Tuning a minibinder against a type I restriction enzyme R protein domain

Our target was a bacterial protein annotated as containing a type I restriction enzyme R protein N-terminal domain, and the sequence used may be just one domain of it. The site took in several strands, their neighboring loops and a patch of hydrophobic helical side chains.

The target sequence was: MWDATPEITRAVTIKADRFPSPDPVFACSRGECKRADFIIVADTGRKRIILCIEMKATNAQDKGIIQQLKGAQCFVGYCREVGRLFWQARNFLGDYQYRFVSISHIGASKARTRIAGPKVIHDKPENMFRIPRPGQRLEFKHLV

The starting minibinder, 63 residues long, was: MLEELLEILREQHGDPVSPDAKFPDNATIESIEAVKDDDGNRVLKLEYYDLETKEFGTIYIEK

Computed backbone of the complex, before any changes:
């Protein structure tokens, strides 16, 4: 037996919006104080993924969503430094690859719907995978 | 490493990652979906497959 080694999935979901905004520290004029809704840090045994998810309101524009996903990345970056410096955890979260997803109630017109499976890896906020409708299920394996 | 992340966040903010997002120890994450509950609130739905019980399960996380 063999099929794949059982993938023991360990994941932590963080409601990033529940943490205080950094607006006492930053001017926030470039969107740097925005946060995404969720961050899932997952270890699948073969890959380590940090998945940042924004569930956008109707008609939210890409620029704002990208800023929120960038904010989630900044939040994780701060956690990386805290773990490295205060827990002395070498390379803390350093082997984790980012993936970015937005979930929308309107069709992603950017999609032109390149249905032929984009070759883009969704590892930057600007390259986020778009789920254009509620109820549209994304299989996790397509993000890794 | 995930345990250390939990400690970092709990010490700074109490328990912001508490069990509503916990998966079984031996499970695969299968899918991600945004759904609405009966009141119209948007909720993140995560499906998993428990490799020990051989059953699918679901976690719902409110925004």
């Amino acid at each position: 037996m063999w099929d794949a080694t059982p993938e023991i999935t360990r994941a932590v979901t963080i409601k990033a919006d529940r943490f205080p905004s950094p607006d006492p520290v930053f001017a926030c004029s470039r969107g740097e104080c925005k946060r995404a809704d969720f961050i899932i840090v997952a270890d699948t045994g073969r890959k380590r993924i940090i998945l940042c998810i924004e569930m956008k309101a109707t008609n939210a524009q890409d620029k704002g969503i990208i800023q929120q996903l960038k904010g989630a990345q900044c939040f994780v970056g701060y956690c990386r430094e805290v773990g490295r410096l205060f827990w002395q955890a070498r390379n803390f979260l350093g082997d984790y690859q980012y993936r970015f997803v937005s979930i929308s109630h309107i069709g992603a017109s950017k999609a032109r719907t390149r249905i032929a499976g984009p070759k883009v890896i969704h590892d930057k906020p600007e390259n986020m995978f778009r789920i254009p409708r509620p109820g549209q299920r994304l299989e996790f394996k397509h993000l890794v | 490493m995930l345990e250390e992340l939990l400690e970092i966040l709990r010490e700074q903010h109490g328990d912001p990652v508490s069990p509503d997002a916990k998966f079984p120890d031996n499970a695969t994450i299968e899918s991600i979906e945004a759904v609405k509950d009966d009141d119209g609130n948007r909720v993140l739905k995560l499906e998993y497959y428990d490799l020990e019980t051989k059953e699918f399960g679901t976690i719902y996380i409110e925004k």

All structures here were computed rather than measured, as was every verdict on whether binding rose, fell or held.

At the start, the binder's N-terminal helix lay against target residues including Val41, Trp87, Phe92 and Leu93. Its second strand made backbone hydrogen bonds to the target's Thr9, Gly135, Leu138 and Phe140, and its tail reached the target's Lys15 and Asp37. A script chose the mutations, applying each set to the best design so far, which I'll call the incumbent.

In trial 1, with P16H+E47D, the predicted interaction with the target was unaffected. The binder's Pro16 had rested on the target's Phe19. Histidine kept that contact, leaned on the target's Arg18, and hydrogen-bonded to the backbone there and at Lys15. The shorter acid at binder position 47 still paired with the target's Arg137. The added contacts brought no evident gain, so the starting design stayed.

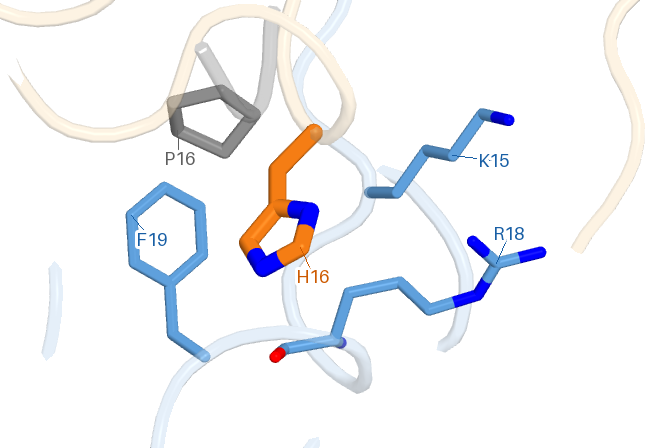
P16H, with the old side chain in gray, the new one in orange, and the target's Lys15, Arg18 and Phe19 in blue. These views use one predicted model apiece and draw its polar contacts as dashes; the description keeps to bonds found in a majority of the models.

Trial 2 gave us the I29Q+E33L variant, which was predicted to bind worse. The binder's Ile29 had packed against the target's Thr9 and Phe140, and its Glu33 against the target loop from Gly135 to Arg137. The variant could not be placed reliably. A polar amide may have suited the Phe140 ring poorly, but either mutation could have been responsible.

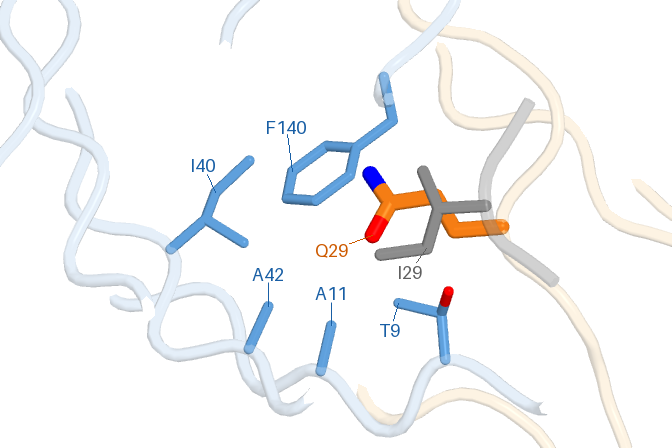
I29Q near the target's Thr9, Ala11, Ile40 and Phe140.

For A21G+S31A+E62R, in trial 3, computed affinity showed no real departure from the incumbent. Losing the hydroxyl of binder Ser31 removed a hydrogen bond to the target's Arg137, though alanine still packed there. Binder Gly21 gave up only a glancing touch on target Thr13. Binder position 62 held target Lys15 through its backbone, which may be why reversing the charge was tolerated.

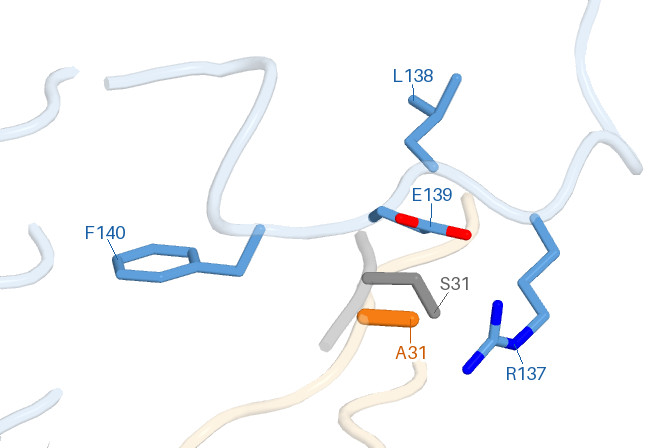
S31A beside the target's Arg137 through Phe140.

After M1V+L5N, in trial 4, the modelled interface was plausibly as stable as before. Valine abandoned the methionine's contacts with the target's Phe92, Leu93 and Tyr96. Binder Asn5 took them over and hydrogen-bonded to the Leu93 backbone, leaving the target's Val41 and Cys79, where leucine had sat. The helix seemed to compensate by shifting.

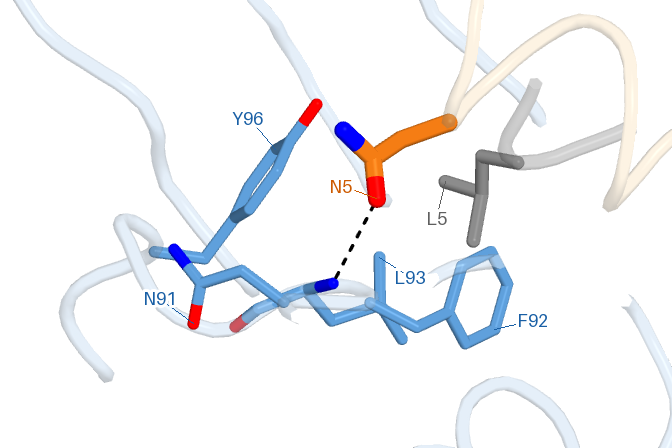
L5N near the target's Phe92, Leu93 and Tyr96, with the old binder laid onto the new pose.

In trial 5, E4D+L5Y+E11F likely made the binder neither tighter nor looser, by prediction. Binder Tyr5 kept the leucine's partners and also reached the target's Val12, Ile14 and Phe92, so there was apparently room for a ring. Meanwhile, binder positions 4 and 11 both let go of the target's Trp87, and gains and losses may have cancelled.

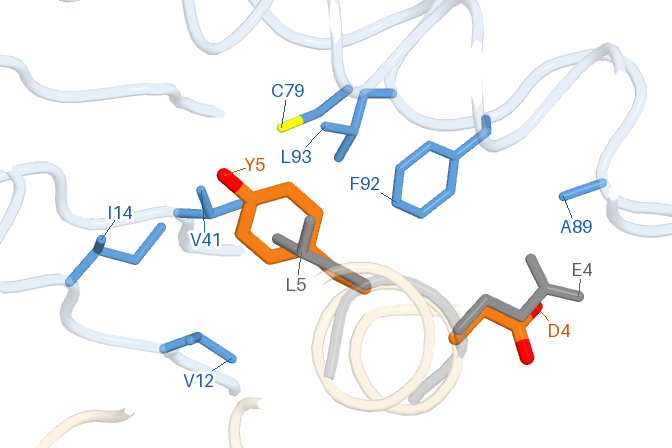
L5Y+E4D among the target's Val12, Ile14, Val41, Cys79, Phe92 and Leu93.

Trial 6 brought L2F+D20Y+K36Q, and the computed interaction was essentially unchanged. Binder Phe2 added the target's Ala11 to its existing partners, Arg10 and Val41. Binder Tyr20 found target Val12, where aspartate had held nothing steadily, and binder Gln36 met target Ile106, where lysine had only brushed His105. The helix, however, shed some packing elsewhere.

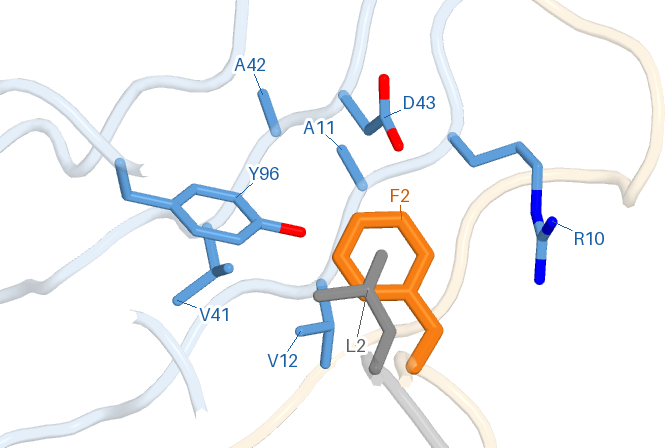
L2F beside the target's Arg10, Ala11 and Val41.

Here's how H13F went in trial 7: it was predicted to bind about the same. The binder's His13 had touched the target's Phe19, and phenylalanine reached the target's Phe75 as well. A nonpolar ring was a reasonable match for these aromatic neighbors, yet it did not displace the starting design.

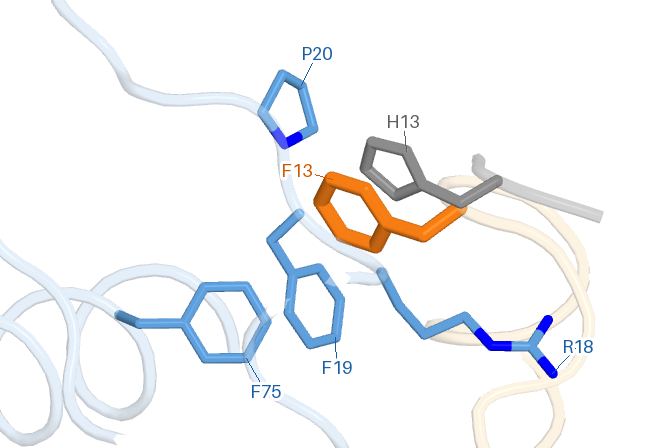
H13F with the target's Phe19 and Phe75.

For M1Q+Q12D+I29L, in trial 8, predicted affinity improved over the incumbent. Binder Gln1 lost the target's Tyr96 but stayed on Phe92 and Leu93, adding a hydrogen bond to the Leu93 backbone that methionine's side chain could not donate. Binder Leu29 preserved the packing on target Thr9 and Phe140 and gained a backbone hydrogen bond to Thr9. Binder position 12 remained peripheral, grazing target Arg18 instead of Val82. The new bonds may have helped, though no mutation was isolated, and all three were carried forward.

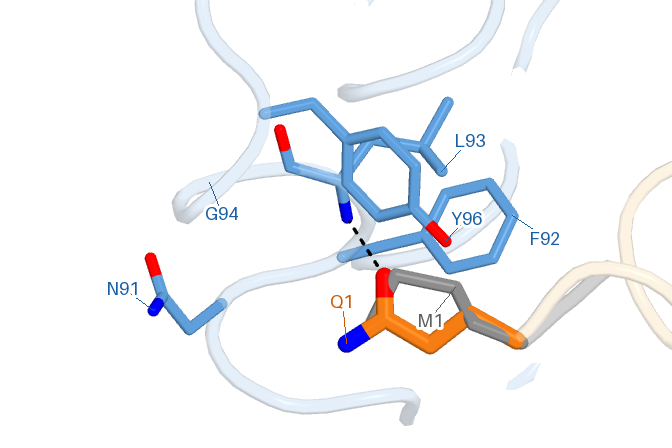
M1Q against the target's Phe92, Leu93 and Tyr96.

With L6M+P16H+F23L, in trial 9, the modelled interface was about as stable as the new incumbent's. Binder Met6 stayed on target Val12, and binder Leu23 on target Thr9. The binder's Pro16 had by now only skimmed target Thr13, whereas histidine again engaged the target's Lys15, Arg18 and Phe19, again without net benefit.

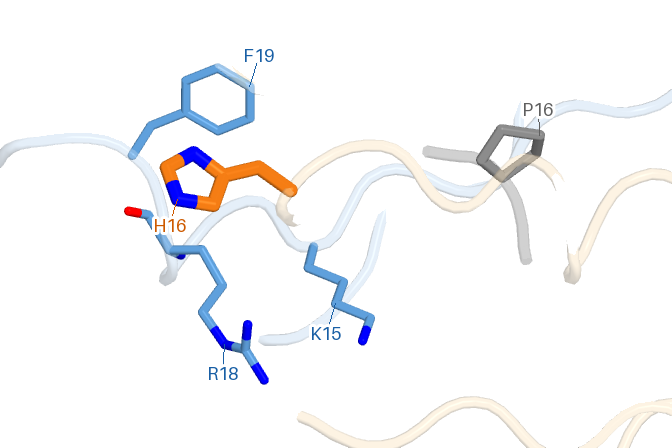
P16H near the target's Lys15, Arg18 and Phe19, with the old binder laid onto the new pose.

In trial 10, I32E was predicted to make a far looser binder. The binder's Ile32 sat in the second strand, paired backbone to backbone with the target's Leu138. No trustworthy arrangement emerged for the variant. My inference is that a carboxylate was costly to bury in such hydrophobic surroundings.

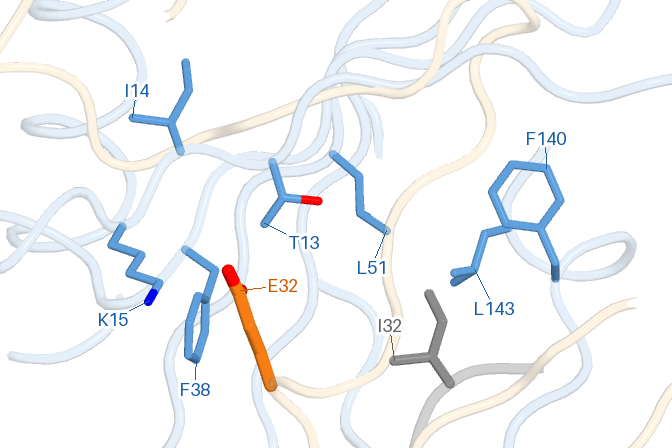
I32E, laid onto the earlier design's pose, with the target's Ile14, Phe38, Leu51, Phe140 and Leu143.

Trial 11 introduced R42D, and the predicted interaction was unaffected. Arg42, in the binder's third strand, had packed on the target's Met55 and hydrogen-bonded to the backbone of its Lys56. Aspartate kept Met55 and bonded to the target's His105 instead, so one polar contact perhaps stood in for another despite the reversed charge.

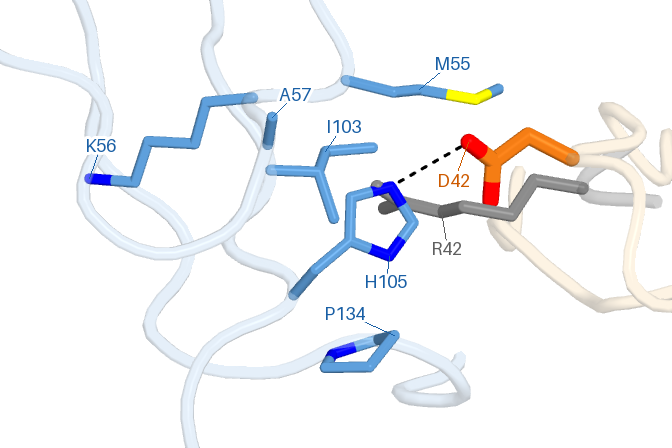
R42D beside the target's Met55, Lys56 and His105.

So here's the story of I32W in trial 12: it was predicted to bind far worse. Where isoleucine had supported the strand pairing with target Leu138, tryptophan left the binder without a dependable placement. Since both a charge and a large ring fared badly, this position probably needed a compact shape as well as hydrophobicity.

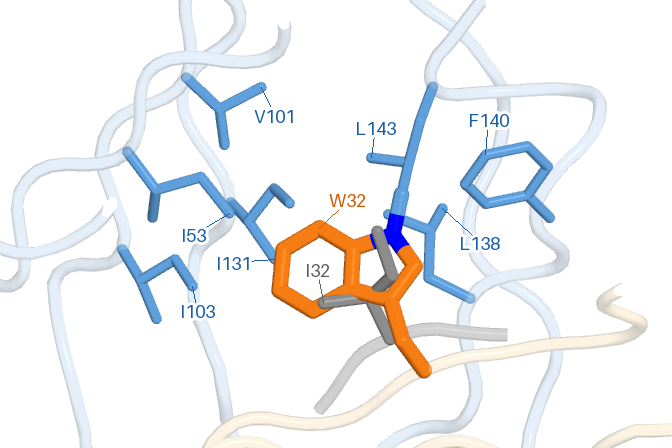
I32W among the target's Ile53, Ile103, Leu138 and Phe140.

For P19K+E30I, in trial 13, computed affinity rose above the incumbent's, and both mutations were kept. Binder position 19 had no lasting target contact before or after, and position 30 retained its backbone pairing with target Phe140. Elsewhere, binder Leu9 regained target Phe19, while some other packing was lost. The contacts did not clearly explain the gain, though isoleucine's preference for strands might have contributed.

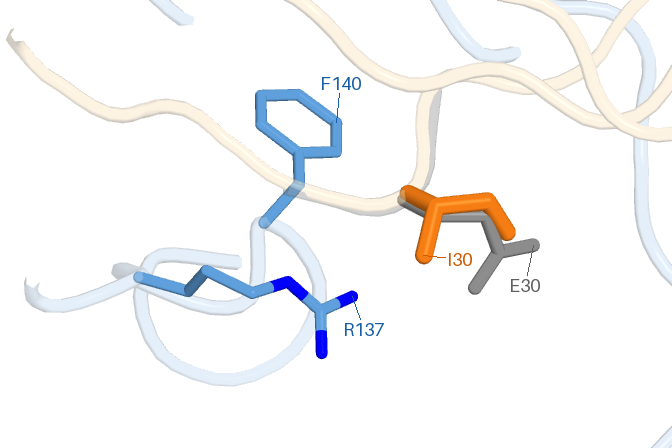
E30I next to the target's Arg137 and Phe140.

After K63R, in trial 14, the modelled interface was plausibly as stable as before. At the binder's C-terminus, arginine preserved the salt bridge to the target's Asp37, the packing on Phe38 and the backbone hydrogen bond to Arg18, losing only Met55. Either positive side chain seemed to serve, and lysine stayed.

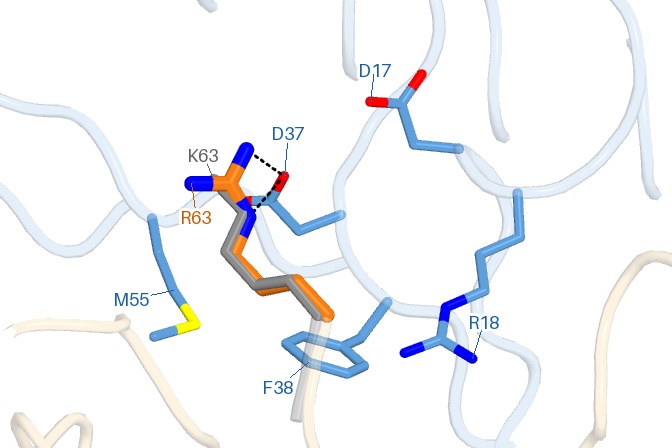
K63R with the target's Arg18, Asp37, Phe38 and Met55.

In trial 15, D25M likely loosened binding, according to the prediction. This binder loop residue hardly reached the target, skimming its Ile8 as aspartate and its Thr9 and Arg10 as methionine. However, target Thr9 lost its packing with binder Phe23 and its hydrogen bond with binder Leu29. Aspartate often stabilizes turns, so it may have held those neighbors in place.

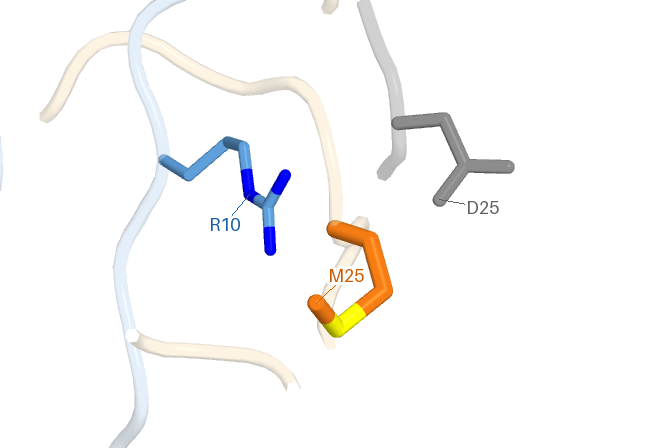
D25M near the target's Arg10, with the old binder laid onto the new pose.

Trial 16 combined Q1N+L9M+L44I, and the predicted interaction suffered. Binder Asn1 reproduced the glutamine's contacts. Binder Met9 kept the target's Phe19 and Phe75 but lost Ile14, while binder Ile44 kept the target's Phe38 and traded Ile53 for Met55. Leucine's shape may have fitted better at either position, but the effects could not be separated.

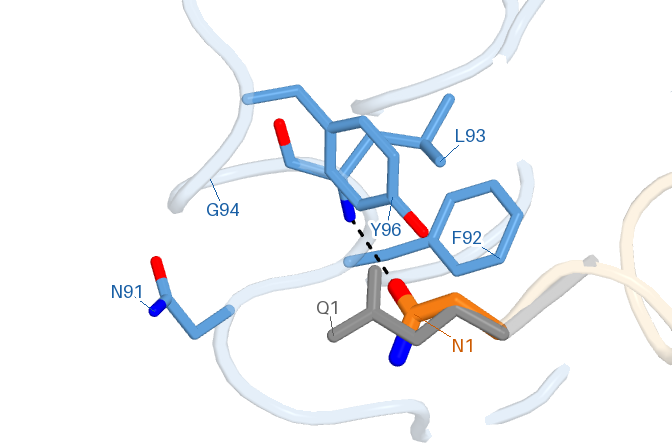
Q1N beside the target's Phe92, Leu93 and Gly94.

The I30Y+E47D variant of trial 17 was expected to bind worse. Binder Tyr30 maintained the backbone pairing with target Phe140, but Asp47 lost the salt bridge that glutamate had made with target Arg137. Aspartate had managed that bridge in trial 1, so its shorter reach may have mattered only in this setting, or the tyrosine may have been the burden.

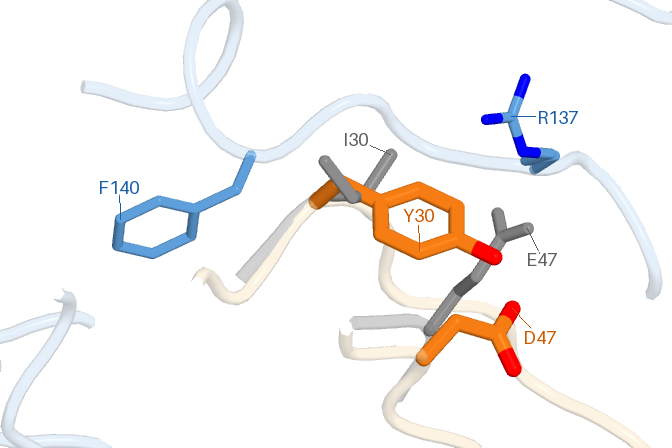
I30Y+E47D with the target's Arg137 and Phe140.

For D20V, in trial 18, predicted affinity improved, giving a new incumbent. Asp20, in the binder's first strand, had lacked a steady partner, and valine only grazed the target's Val12, Thr13 and Phe19. Next door, though, binder Ser18 and Lys19 gained backbone hydrogen bonds to target Lys15, and Lys19 settled on target Arg18. A beta-branched residue plausibly ordered this stretch for pairing. Tyrosine, which lacks that branching, had brought no gain within the combination in trial 6.

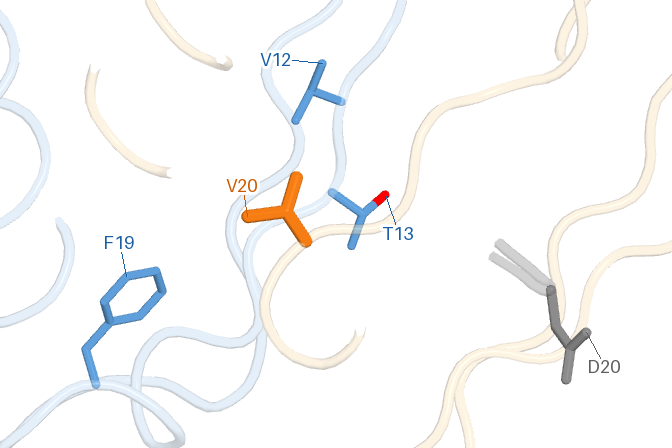
D20V near the target's Val12, Thr13 and Phe19, with the old binder laid onto the new pose.

After L5F+L6M+A34Y, in trial 19, the modelled interface was plausibly far less stable. Binder Phe5 added the target's Ile14, Phe92 and Leu93, and binder Met6 stayed on target Val12. Binder Tyr34 kept the alanine's contacts and reached target His105 and Pro134, but the binder lost hydrogen bonds to target Thr9 and Lys56 and packing on Ile53. Earlier combinations had tolerated a ring at position 5 and methionine at 6, so I suspect crowding by Tyr34, although it was never tested alone.

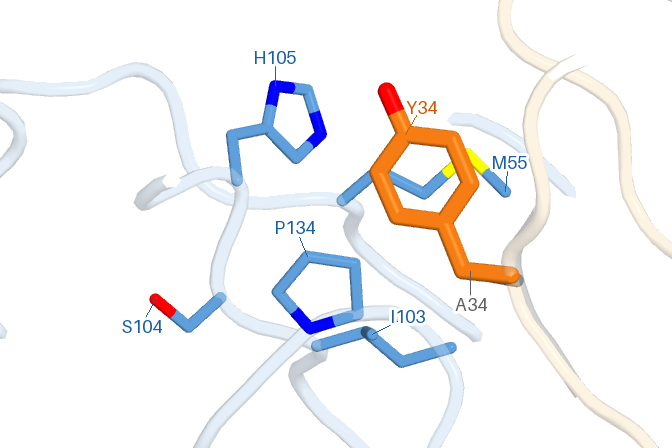
A34Y among the target's Met55, Ile103, His105 and Pro134.

The best design overall was therefore the one from trial 18, carrying M1Q+Q12D+P19K+D20V+I29L+E30I. It was predicted to bind far better than the start, with a confidently modelled interface.

Its sequence was: QLEELLEILREDHGDPVSKVAKFPDNATLISIEAVKDDDGNRVLKLEYYDLETKEFGTIYIEK

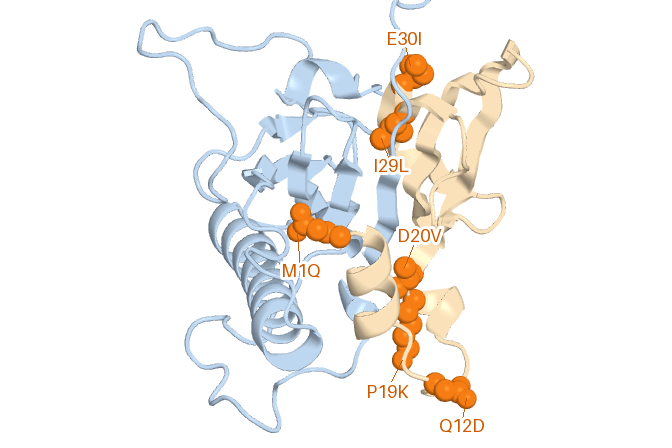
The whole final complex, with the target in pale blue, the binder in pale orange, and side chains that differ from the start as orange spheres.

So what did this target want? The predictions favored binder strands that paired with its backbone, around binder positions 19 to 23 and 27 to 34. The preferred design had strand-friendly valine at 20 and isoleucine at 30, leucine at 29 against target Phe140, isoleucine at 32 and a small alanine at 34.

They also favored a helix presenting hydrophobic side chains at binder positions 2, 5, 6, 8 and 9, preceded by an amide that bonded to the backbone of target Leu93. Binder Leu44 and Ile61 covered target Phe38, glutamate at binder position 47 met target Arg137, and a positive residue at 63 met target Asp37.

The predictions argued most clearly against glutamate or tryptophan at binder position 32, and also against methionine in place of the binder's Asp25. More tentatively, since these came in combinations, they disfavored bulk at 34, a polar residue at 29, tyrosine at 30, and replacing the leucines at 9 and 44. Extra contacts around the helix and loops often changed little, whereas a residue that supported strand pairing could apparently help while hardly touching the target.